# Following mutations in a minibinder against Giardia ARF GAP

The target is an ARF GAP from Giardia intestinalis, or possibly one domain of it. Proteins of this family stimulate GTP hydrolysis by ARF GTPases.

Target sequence: MESDPLRNRLLAAQKATGTTCFDCGAKNPTWASIKLGIFLCMSCAGRHRSYGTHISFVRSLTLDKWTEDQVQLVEVGGNDSLLQYLQQEGISRPLQYQQTDLSSYRELLQERAAASYRNADPQKQSSSASSGSKAQPQAVVNTMVEDSPYRRTLGKIVRLE

The starting design is a helical minibinder of 79 residues: SVDEQVDELERLLKEIAKMENVDYDEFMKFIHENMTEEDIDKIHQKIVEMIEKGEAFEDQYLELQAQYMYKFYYENYLN

Backbone model:
Amino acid sequence: MESDPLRNRLLAAQKATGTTCFDCGAKNPTWASIKLGIFLCMSCAGRHRSYGTHISFVRSLTLDKWTEDQVQLVEVGGNDSLLQYLQQEGISRPLQYQQTDLSSYRELLQERAAASYRNADPQKQSSSASSGSKAQPQAVVNTMVEDSPYRRTLGKIVRLE
Amino acid sequence: SVDEQVDELERLLKEIAKMENVDYDEFMKFIHENMTEEDIDKIHQKIVEMIEKGEAFEDQYLELQAQYMYKFYYENYLN
Repeated sequence: MESDPLRNRLLAAQKATGTTCFDCGAKNPTWASIKLGIFLCMSCAGRHRSYGTHISFVRSLTLDKWTEDQVQLVEVGGNDSLLQYLQQEGISRPLQYQQTDLSSYRELLQERAAASYRNADPQKQSSSASSGSKAQPQAVVNTMVEDSPYRRTLGKIVRLE
Repeated sequence: SVDEQVDELERLLKEIAKMENVDYDEFMKFIHENMTEEDIDKIHQKIVEMIEKGEAFEDQYLELQAQYMYKFYYENYLN
């Protein structure tokens, strides 16, 4: 069984610079905000989804396929990189993503990633052709939940513990 | 503790449905009607393999299970 080189690099980046969620400190985040280069737990990633993709574009380390460009952004970024940037710019925490202009930081990461390409693989140009993957979020998710009729099914699923 | 695990898995499935902007009841109806014991075993084996390779931790089992159940729904119903 062959390993996916991009997945191996992604997991190494998470272990090196994303062992806790950037926002809440939860251990071993399984999501990331790609263009900000930070790692997030599932709960905080869900909150980032409500901000909109122009502010934070989150992907799962487990569910989603990642491109070379995306992996490079988290490799040249990391939680500490954004933290240091916020400190240098005098931006206080908790970070208010919807009210904070981080476009210069996103450009910084793009420049770092481009420098990596010149040294590693000039054939692979960044080709994120216009923010492509778009799931139009539905306006309202009414999660009015009565007693779950699926509890017996879930009981069968968790029994493998 | 099975009740606690079911409670947590249900919470995680609701959370991922909200994140992915899909109807929870449709998602769970599809799981109930279409996910077989073989599918559950395959998901289990993928998660165990990840833990054995150091790609995940044991306390992430239910979170990963919810994510792979959504992947099953996405690949076989939405896509």

The site on the target has two main parts. One includes N28, T30, W31, M42, S43 and T62, a mix of hydrogen-bonding groups and nonpolar surface. The other is a helix near the C-terminus, which presents the hydrophobic L154, I157 and V158 alongside the positively charged R151. The binder meets the site mainly through its first and fourth helices.

Nothing here is tested at the bench: all structures and all effects on binding are a model's predictions. Each candidate is made from, and compared with, the baseline, meaning the best design so far. Mutations are always in the binder.

## 1. Q60→N + Y61→F

Both positions lie in helix 4. Q60 packs against the target's N28 and hydrogen-bonds to it, backbone included, while Y61 has no steady contact. The predicted effect is positive, and this candidate becomes the baseline.

N60 keeps the backbone hydrogen bond and now rests against target T30. F61 only grazes target L160, and binder Q65 gains a hydrogen bond to the backbone of target I157. The shorter amide may fit better, or losing the tyrosine hydroxyl may suit a nonpolar neighbourhood; the two contributions cannot be separated.

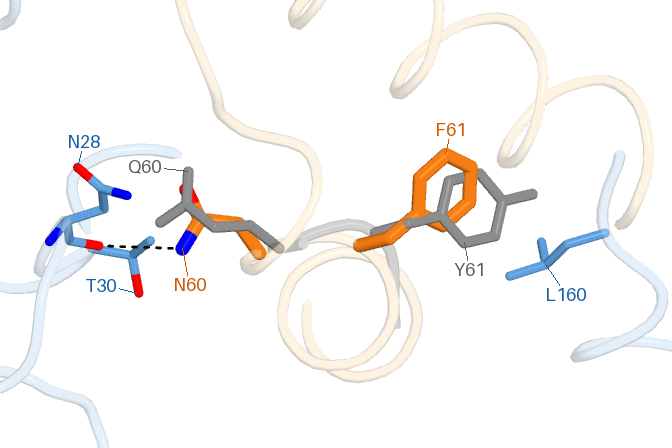
Q60→N + Y61→F with target N28, T30 and L160, showing old side chains in gray, new ones in orange and target residues in blue. Throughout, dashed lines are the polar contacts of just the one model drawn; the description keeps to bonds found in a majority of the models.

## 2. D7→E + L64→R

In helix 1, D7 forms a salt bridge with target R151. In helix 4, L64 lies against target T62. The modelled interaction gets much weaker, and the pair is discarded.

R64 adds a hydrogen bond to T62, but E7 has no steady contact, and binder N60 loses its bond to the target's N28 backbone. A long, charged arginine may disturb the seating of helix 4, though the lost salt bridge could also contribute.

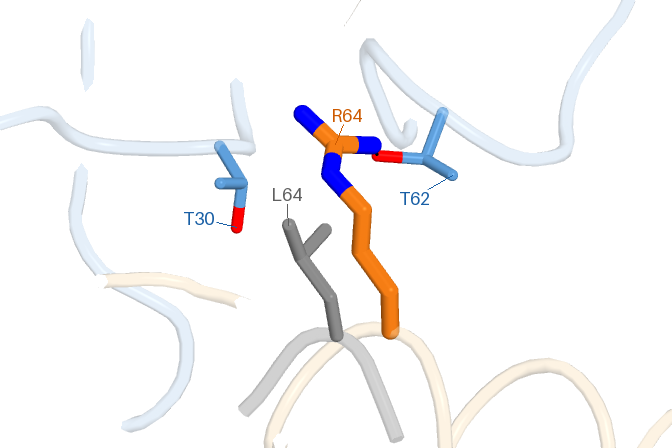
L64→R with target T30 and T62.

## 3. E15→I + I16→L

These helix 1 neighbours both touch target M42, and E15 also packs against target S43 and hydrogen-bonds to its backbone. Together the mutations have a positive predicted effect, so both are carried forward.

I15 sits against S43, and L16 reaches target W31. Elsewhere, binder R11 gains a hydrogen bond to S43, and binder E63 gains one to the M42 backbone. Plausibly, this largely nonpolar patch is better covered by hydrocarbon side chains than by a carboxylate, which is costly to strip of water. Neither mutation can be credited alone.

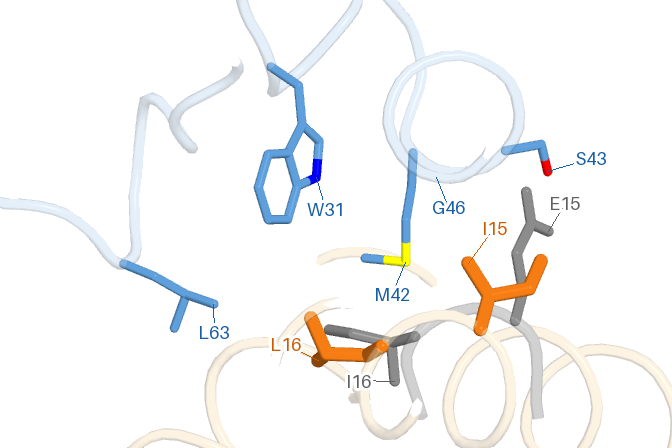
E15→I + I16→L with target W31, M42, S43, G46 and L63.

## 4. K29→S + K46→E

K29, in helix 2, only brushes target Y150, and K46, in helix 3, has no steady partner. The predicted effect is neutral, and the baseline stays.

S29 is just as distant a neighbour of Y150, and E46 makes no lasting contact either. Some contacts come and go elsewhere, but these two positions appear too peripheral for the loss of their positive charges to matter.

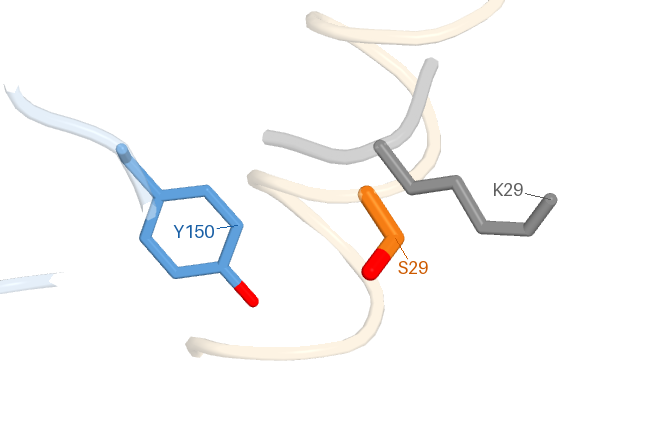
K29→S with target Y150.

## 5. V6→R + E63→S

V6, in helix 1, packs against target R151 and L154. E63, in helix 4, hydrogen-bonds to target T30 and the M42 backbone, and packs against M42. Here the modelled interaction gets weaker, so neither mutation is kept.

The binder shifts its pose. R6 now touches target I157 and bonds to the backbone of target E161, while binder D3 and D7 lose their salt bridges to R151. S63 scarcely reaches its former partners. Arginine is probably a poor substitute for a small hydrophobic residue beside another arginine, but the loss of the acid at 63 may matter too.

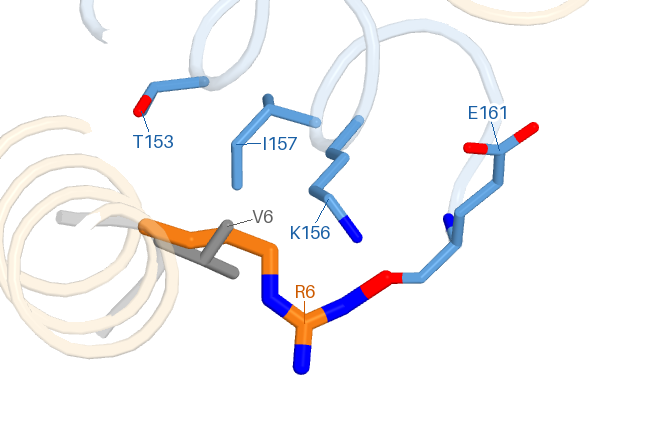
V6→R with target T153, K156, I157 and E161, the old binder laid onto the new pose.

## 6. E63→Q

This mutation swaps the carboxylate facing target T30 and M42 for an amide of nearly the same size. Its predicted effect is negative, and E63 stays.

Q63 still hydrogen-bonds to T30 and packs against M42, but the bond to the M42 backbone is gone. Since the shape hardly changes, the result suggests that negative charge matters here, perhaps because a carboxylate accepts hydrogen bonds more strongly than an amide.

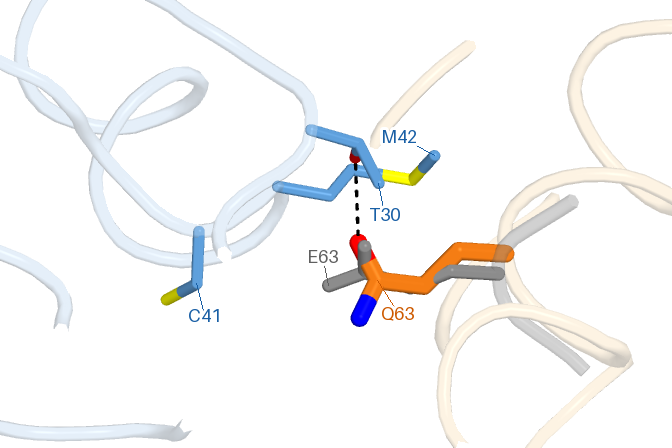
E63→Q with target T30, C41 and M42.

## 7. D7→N + L9→M

In helix 1, D7 pairs with target R151, and L9 lies across target L154, I157 and V158. The modelled interaction is essentially unchanged, leaving the baseline in place.

N7 replaces the salt bridge with a hydrogen bond to R151. M9 touches only V158, which binder L62 now also contacts. Both mutations preserve some of the original chemistry, which may explain why they are tolerated.

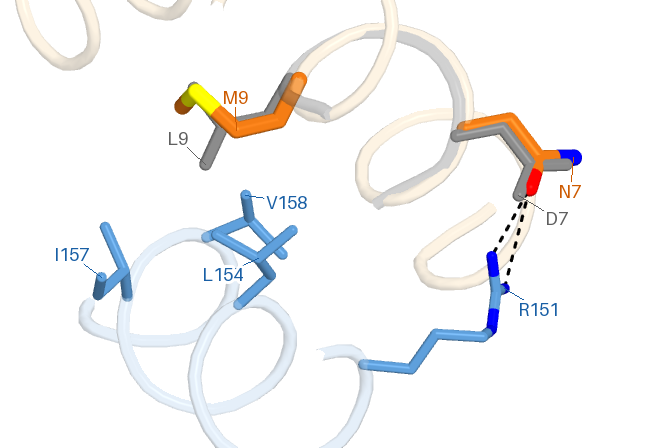
D7→N + L9→M with target R151, L154, I157 and V158.

## 8. E55→L

E55 sits in the loop before helix 4 and packs against target L11. With leucine there, the modelled interaction gets weaker, and the candidate is dropped.

L55 touches the same L11, and the contacts offer no clear explanation. Placing a hydrophobic residue opposite another does not guarantee a gain.

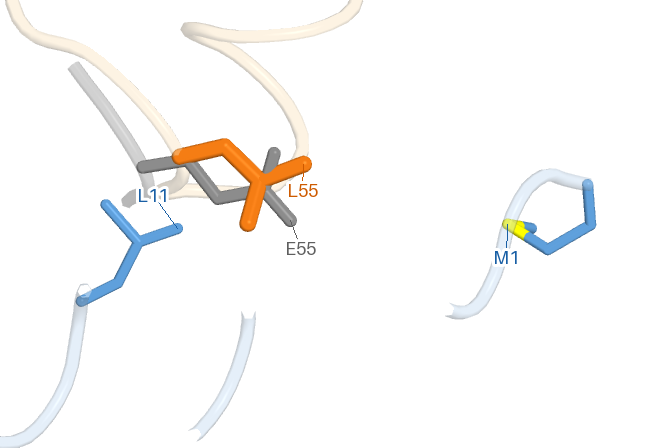
E55→L with target M1 and L11.

## 9. F57→Q

In the same loop, F57 rests against target N28. This mutation makes no appreciable difference to predicted binding and is not adopted.

Q57 packs against N28 as well, so the contact does not seem to need an aromatic ring.

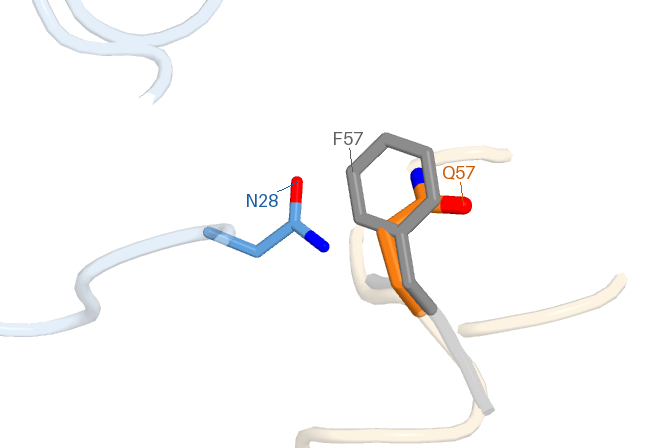
F57→Q with target N28.

## 10. F61→Y + E63→K

F61 has no steady contact in the current baseline, whereas E63 hydrogen-bonds to target T30 and the M42 backbone. The predicted effect is strongly negative, and both mutations are rejected.

No reliable bound arrangement emerges, so there are no new contacts to interpret. Tyrosine at 61 was compatible with the starting complex, making the charge reversal the likelier cause. Lysine cannot accept the hydrogen bonds that a carboxylate does.

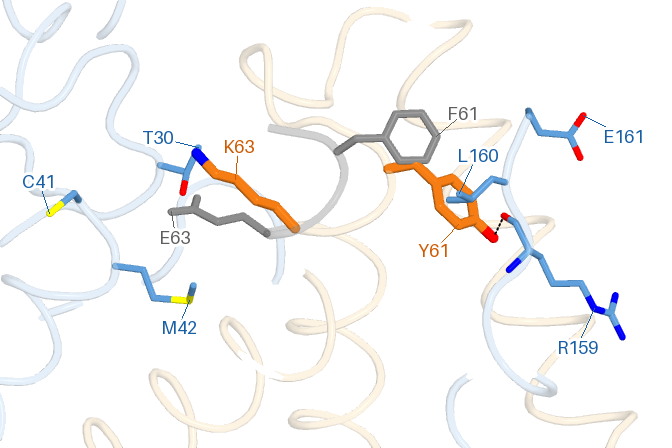
F61→Y + E63→K with target T30, C41, M42, R159, L160 and E161.

## 11. D59→E + N60→S

Near the start of helix 4, D59 hydrogen-bonds to target N28, while N60 bonds to that residue's backbone and packs against target T30. The pair weakens the modelled interaction and is set aside.

E59 and S60 both keep their hydrogen bonds, but S60 no longer touches T30. Serine may fill the space less well, or the more flexible glutamate may cost more to hold in place.

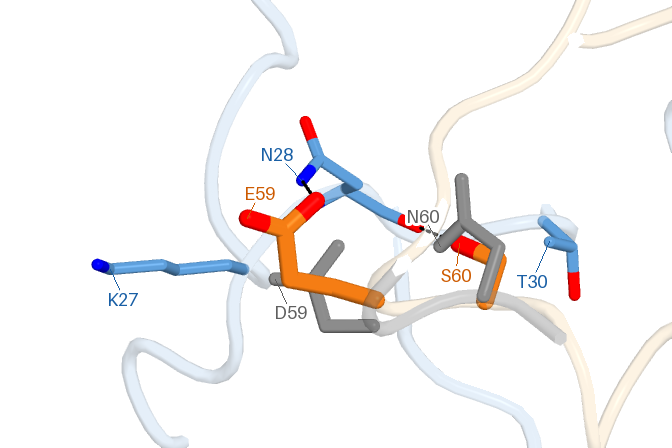
D59→E + N60→S with target K27, N28 and T30.

## 12. E63→D

This mutation shortens the acid that contacts target T30 and M42 by one methylene group. The modelled interaction gets stronger, and D63 joins the baseline.

D63 hydrogen-bonds to T30 and packs against it, giving up the M42 contacts. Binder I15 now touches M42, while binder N60 leaves T30. The bond to the M42 backbone is thus dispensable, which points to charge as the thing glutamine lacked. Aspartate probably delivers that charge at a better distance, with less flexibility.

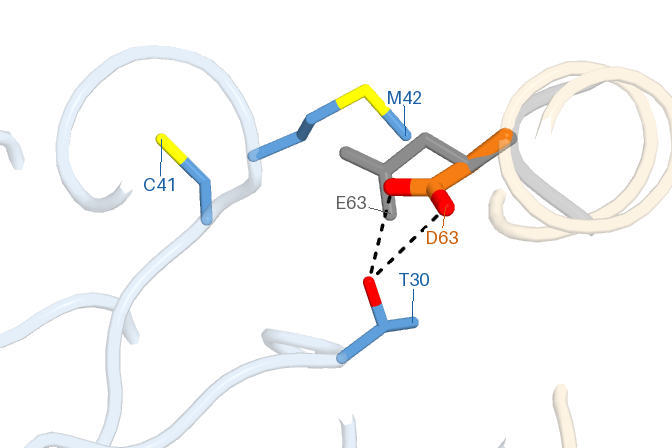
E63→D with target T30, C41 and M42.

## 13. Q5→Y

Q5, early in helix 1, lies against target V158. Predicted binding stays about level, so glutamine remains.

Y5 packs against the same valine and finds no additional partner. The position probably lies at the rim of the interface, where a large ring has little more to cover.

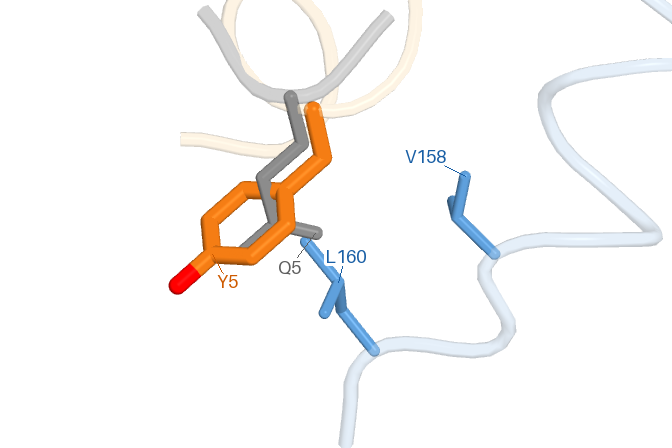
Q5→Y with target V158 and L160.

## 14. K14→Y + D63→E

K14, in helix 1, makes only glancing contact with target T143. D63 packs against target T30 and hydrogen-bonds to it. The predicted effect is negative, and the baseline holds.

Y14 has no steady contact. E63 recovers its M42 contacts, and binder I15 loses its own. This mirrors candidate 12 and fits a preference for the shorter acid, although Y14 may play a part.

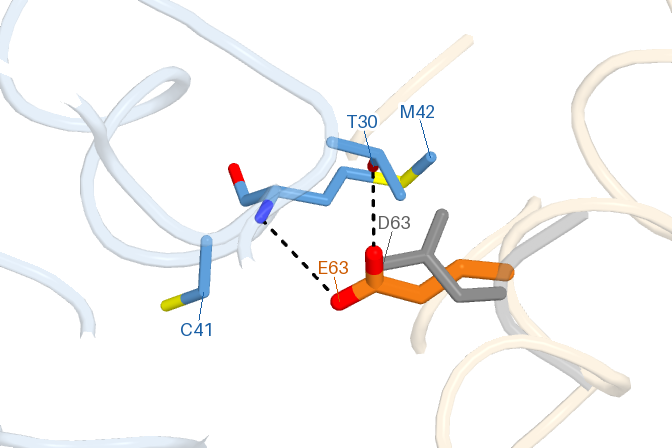
D63→E with target T30, C41 and M42.

## 15. D63→L + Q65→I

Both helix 4 residues make hydrogen bonds, D63 to target T30 and Q65 to the backbone of target I157. The modelled interaction gets far weaker, and neither mutation goes forward.

The binder has no dependable placement on the target. Leucine and isoleucine side chains cannot hydrogen-bond, so the helix presumably loses an anchor to each part of the site. Earlier results implicate position 63, but the share due to position 65 is unknown.

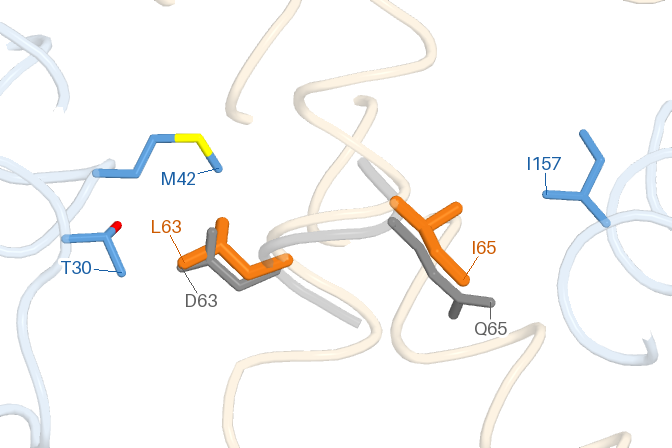
D63→L + Q65→I with target T30, M42 and I157.

## 16. D7→E + D25→L

D7 forms its salt bridge with target R151, and D25, in helix 2, hydrogen-bonds through its backbone to target Y150. The net predicted effect is negligible, and the baseline is retained.

E7 only skims R151, binder E10 loses its salt bridge to that arginine, and L25 packs against target P149. Unless the new packing offsets a real loss, these salt bridges contribute little. That also makes L64→R the likelier source of the drop in candidate 2.

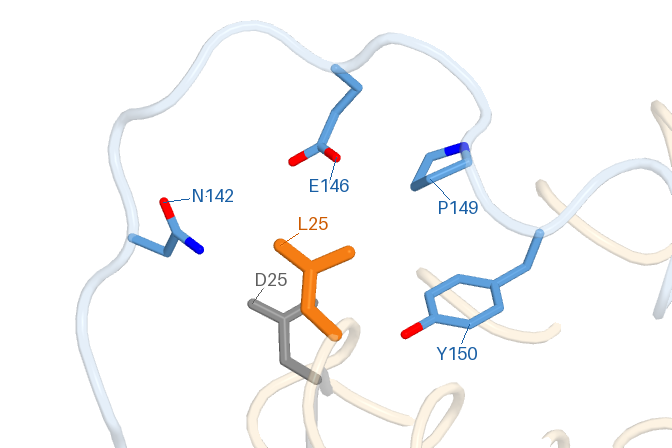
D25→L with target N142, E146, P149 and Y150.

## 17. N60→Y

N60, in helix 4, hydrogen-bonds to the backbone of target N28. Tyrosine has a strongly negative predicted effect, so asparagine is kept.

The model gives no trustworthy position for the binder. Glutamine, asparagine and serine all reach the N28 backbone from here, whereas a bulky ring probably cannot fit without pushing the helix away.

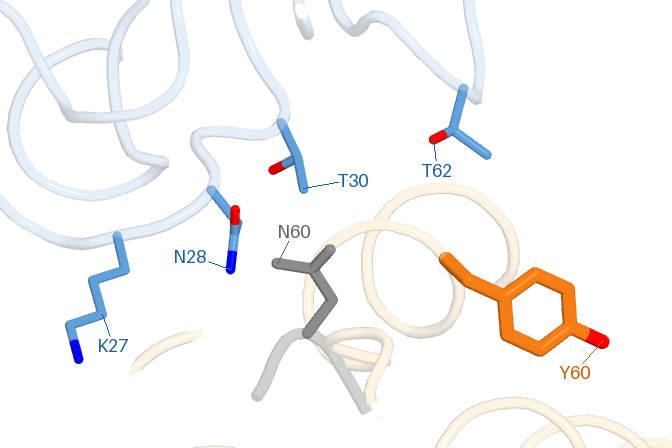
N60→Y with target K27, N28, T30 and T62, the variant laid onto the earlier design's pose.

## The resulting design

The best design overall is candidate 12, which carries E15→I + I16→L + Q60→N + Y61→F + E63→D. Its modelled interaction is much stronger than that of the starting design, and its interface is predicted with confidence.

Final sequence: SVDEQVDELERLLKILAKMENVDYDEFMKFIHENMTEEDIDKIHQKIVEMIEKGEAFEDNFLDLQAQYMYKFYYENYLN

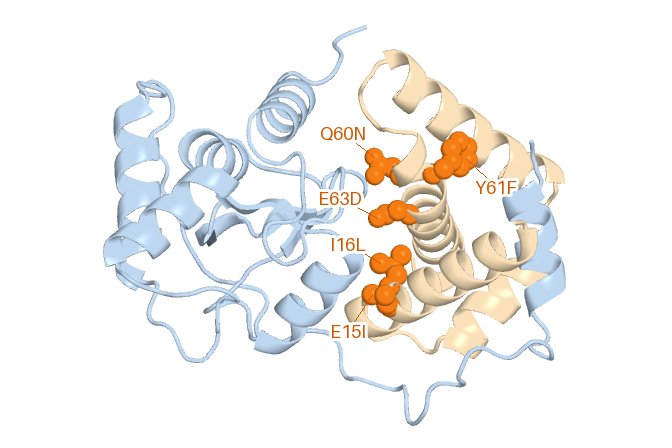
The whole final complex, with the target in pale blue, the binder in pale orange and side chains that differ from the start as orange spheres.

## What this target wants from a binder

The predictions favor compact polar side chains where helix 4 meets target N28 and T30. Binder position 63 does best with aspartate, then glutamate, and every candidate lacking an acid there fares worse. Position 60 suits a small hydrogen-bonding residue, with asparagine in the best design. Nearby, the favored design keeps L64 against target T62 and Q65 bonded to the target's I157 backbone.

Along helix 1, the predictions favor hydrophobic residues: I15 and L16 at the target's W31, M42 and S43 patch, and V6 and L9 against target L154 and V158. Binder acids surround target R151, but the salt bridge from position 7 appears replaceable, and positions 5, 29, 46 and 57 tolerate the substitutions tried.

The clearest things to avoid are a bulky ring at binder position 60, loss of the negative charge at 63, and leucine at 55. Arginine at 6 or 64 also looks unfavorable, although each appears only alongside another mutation.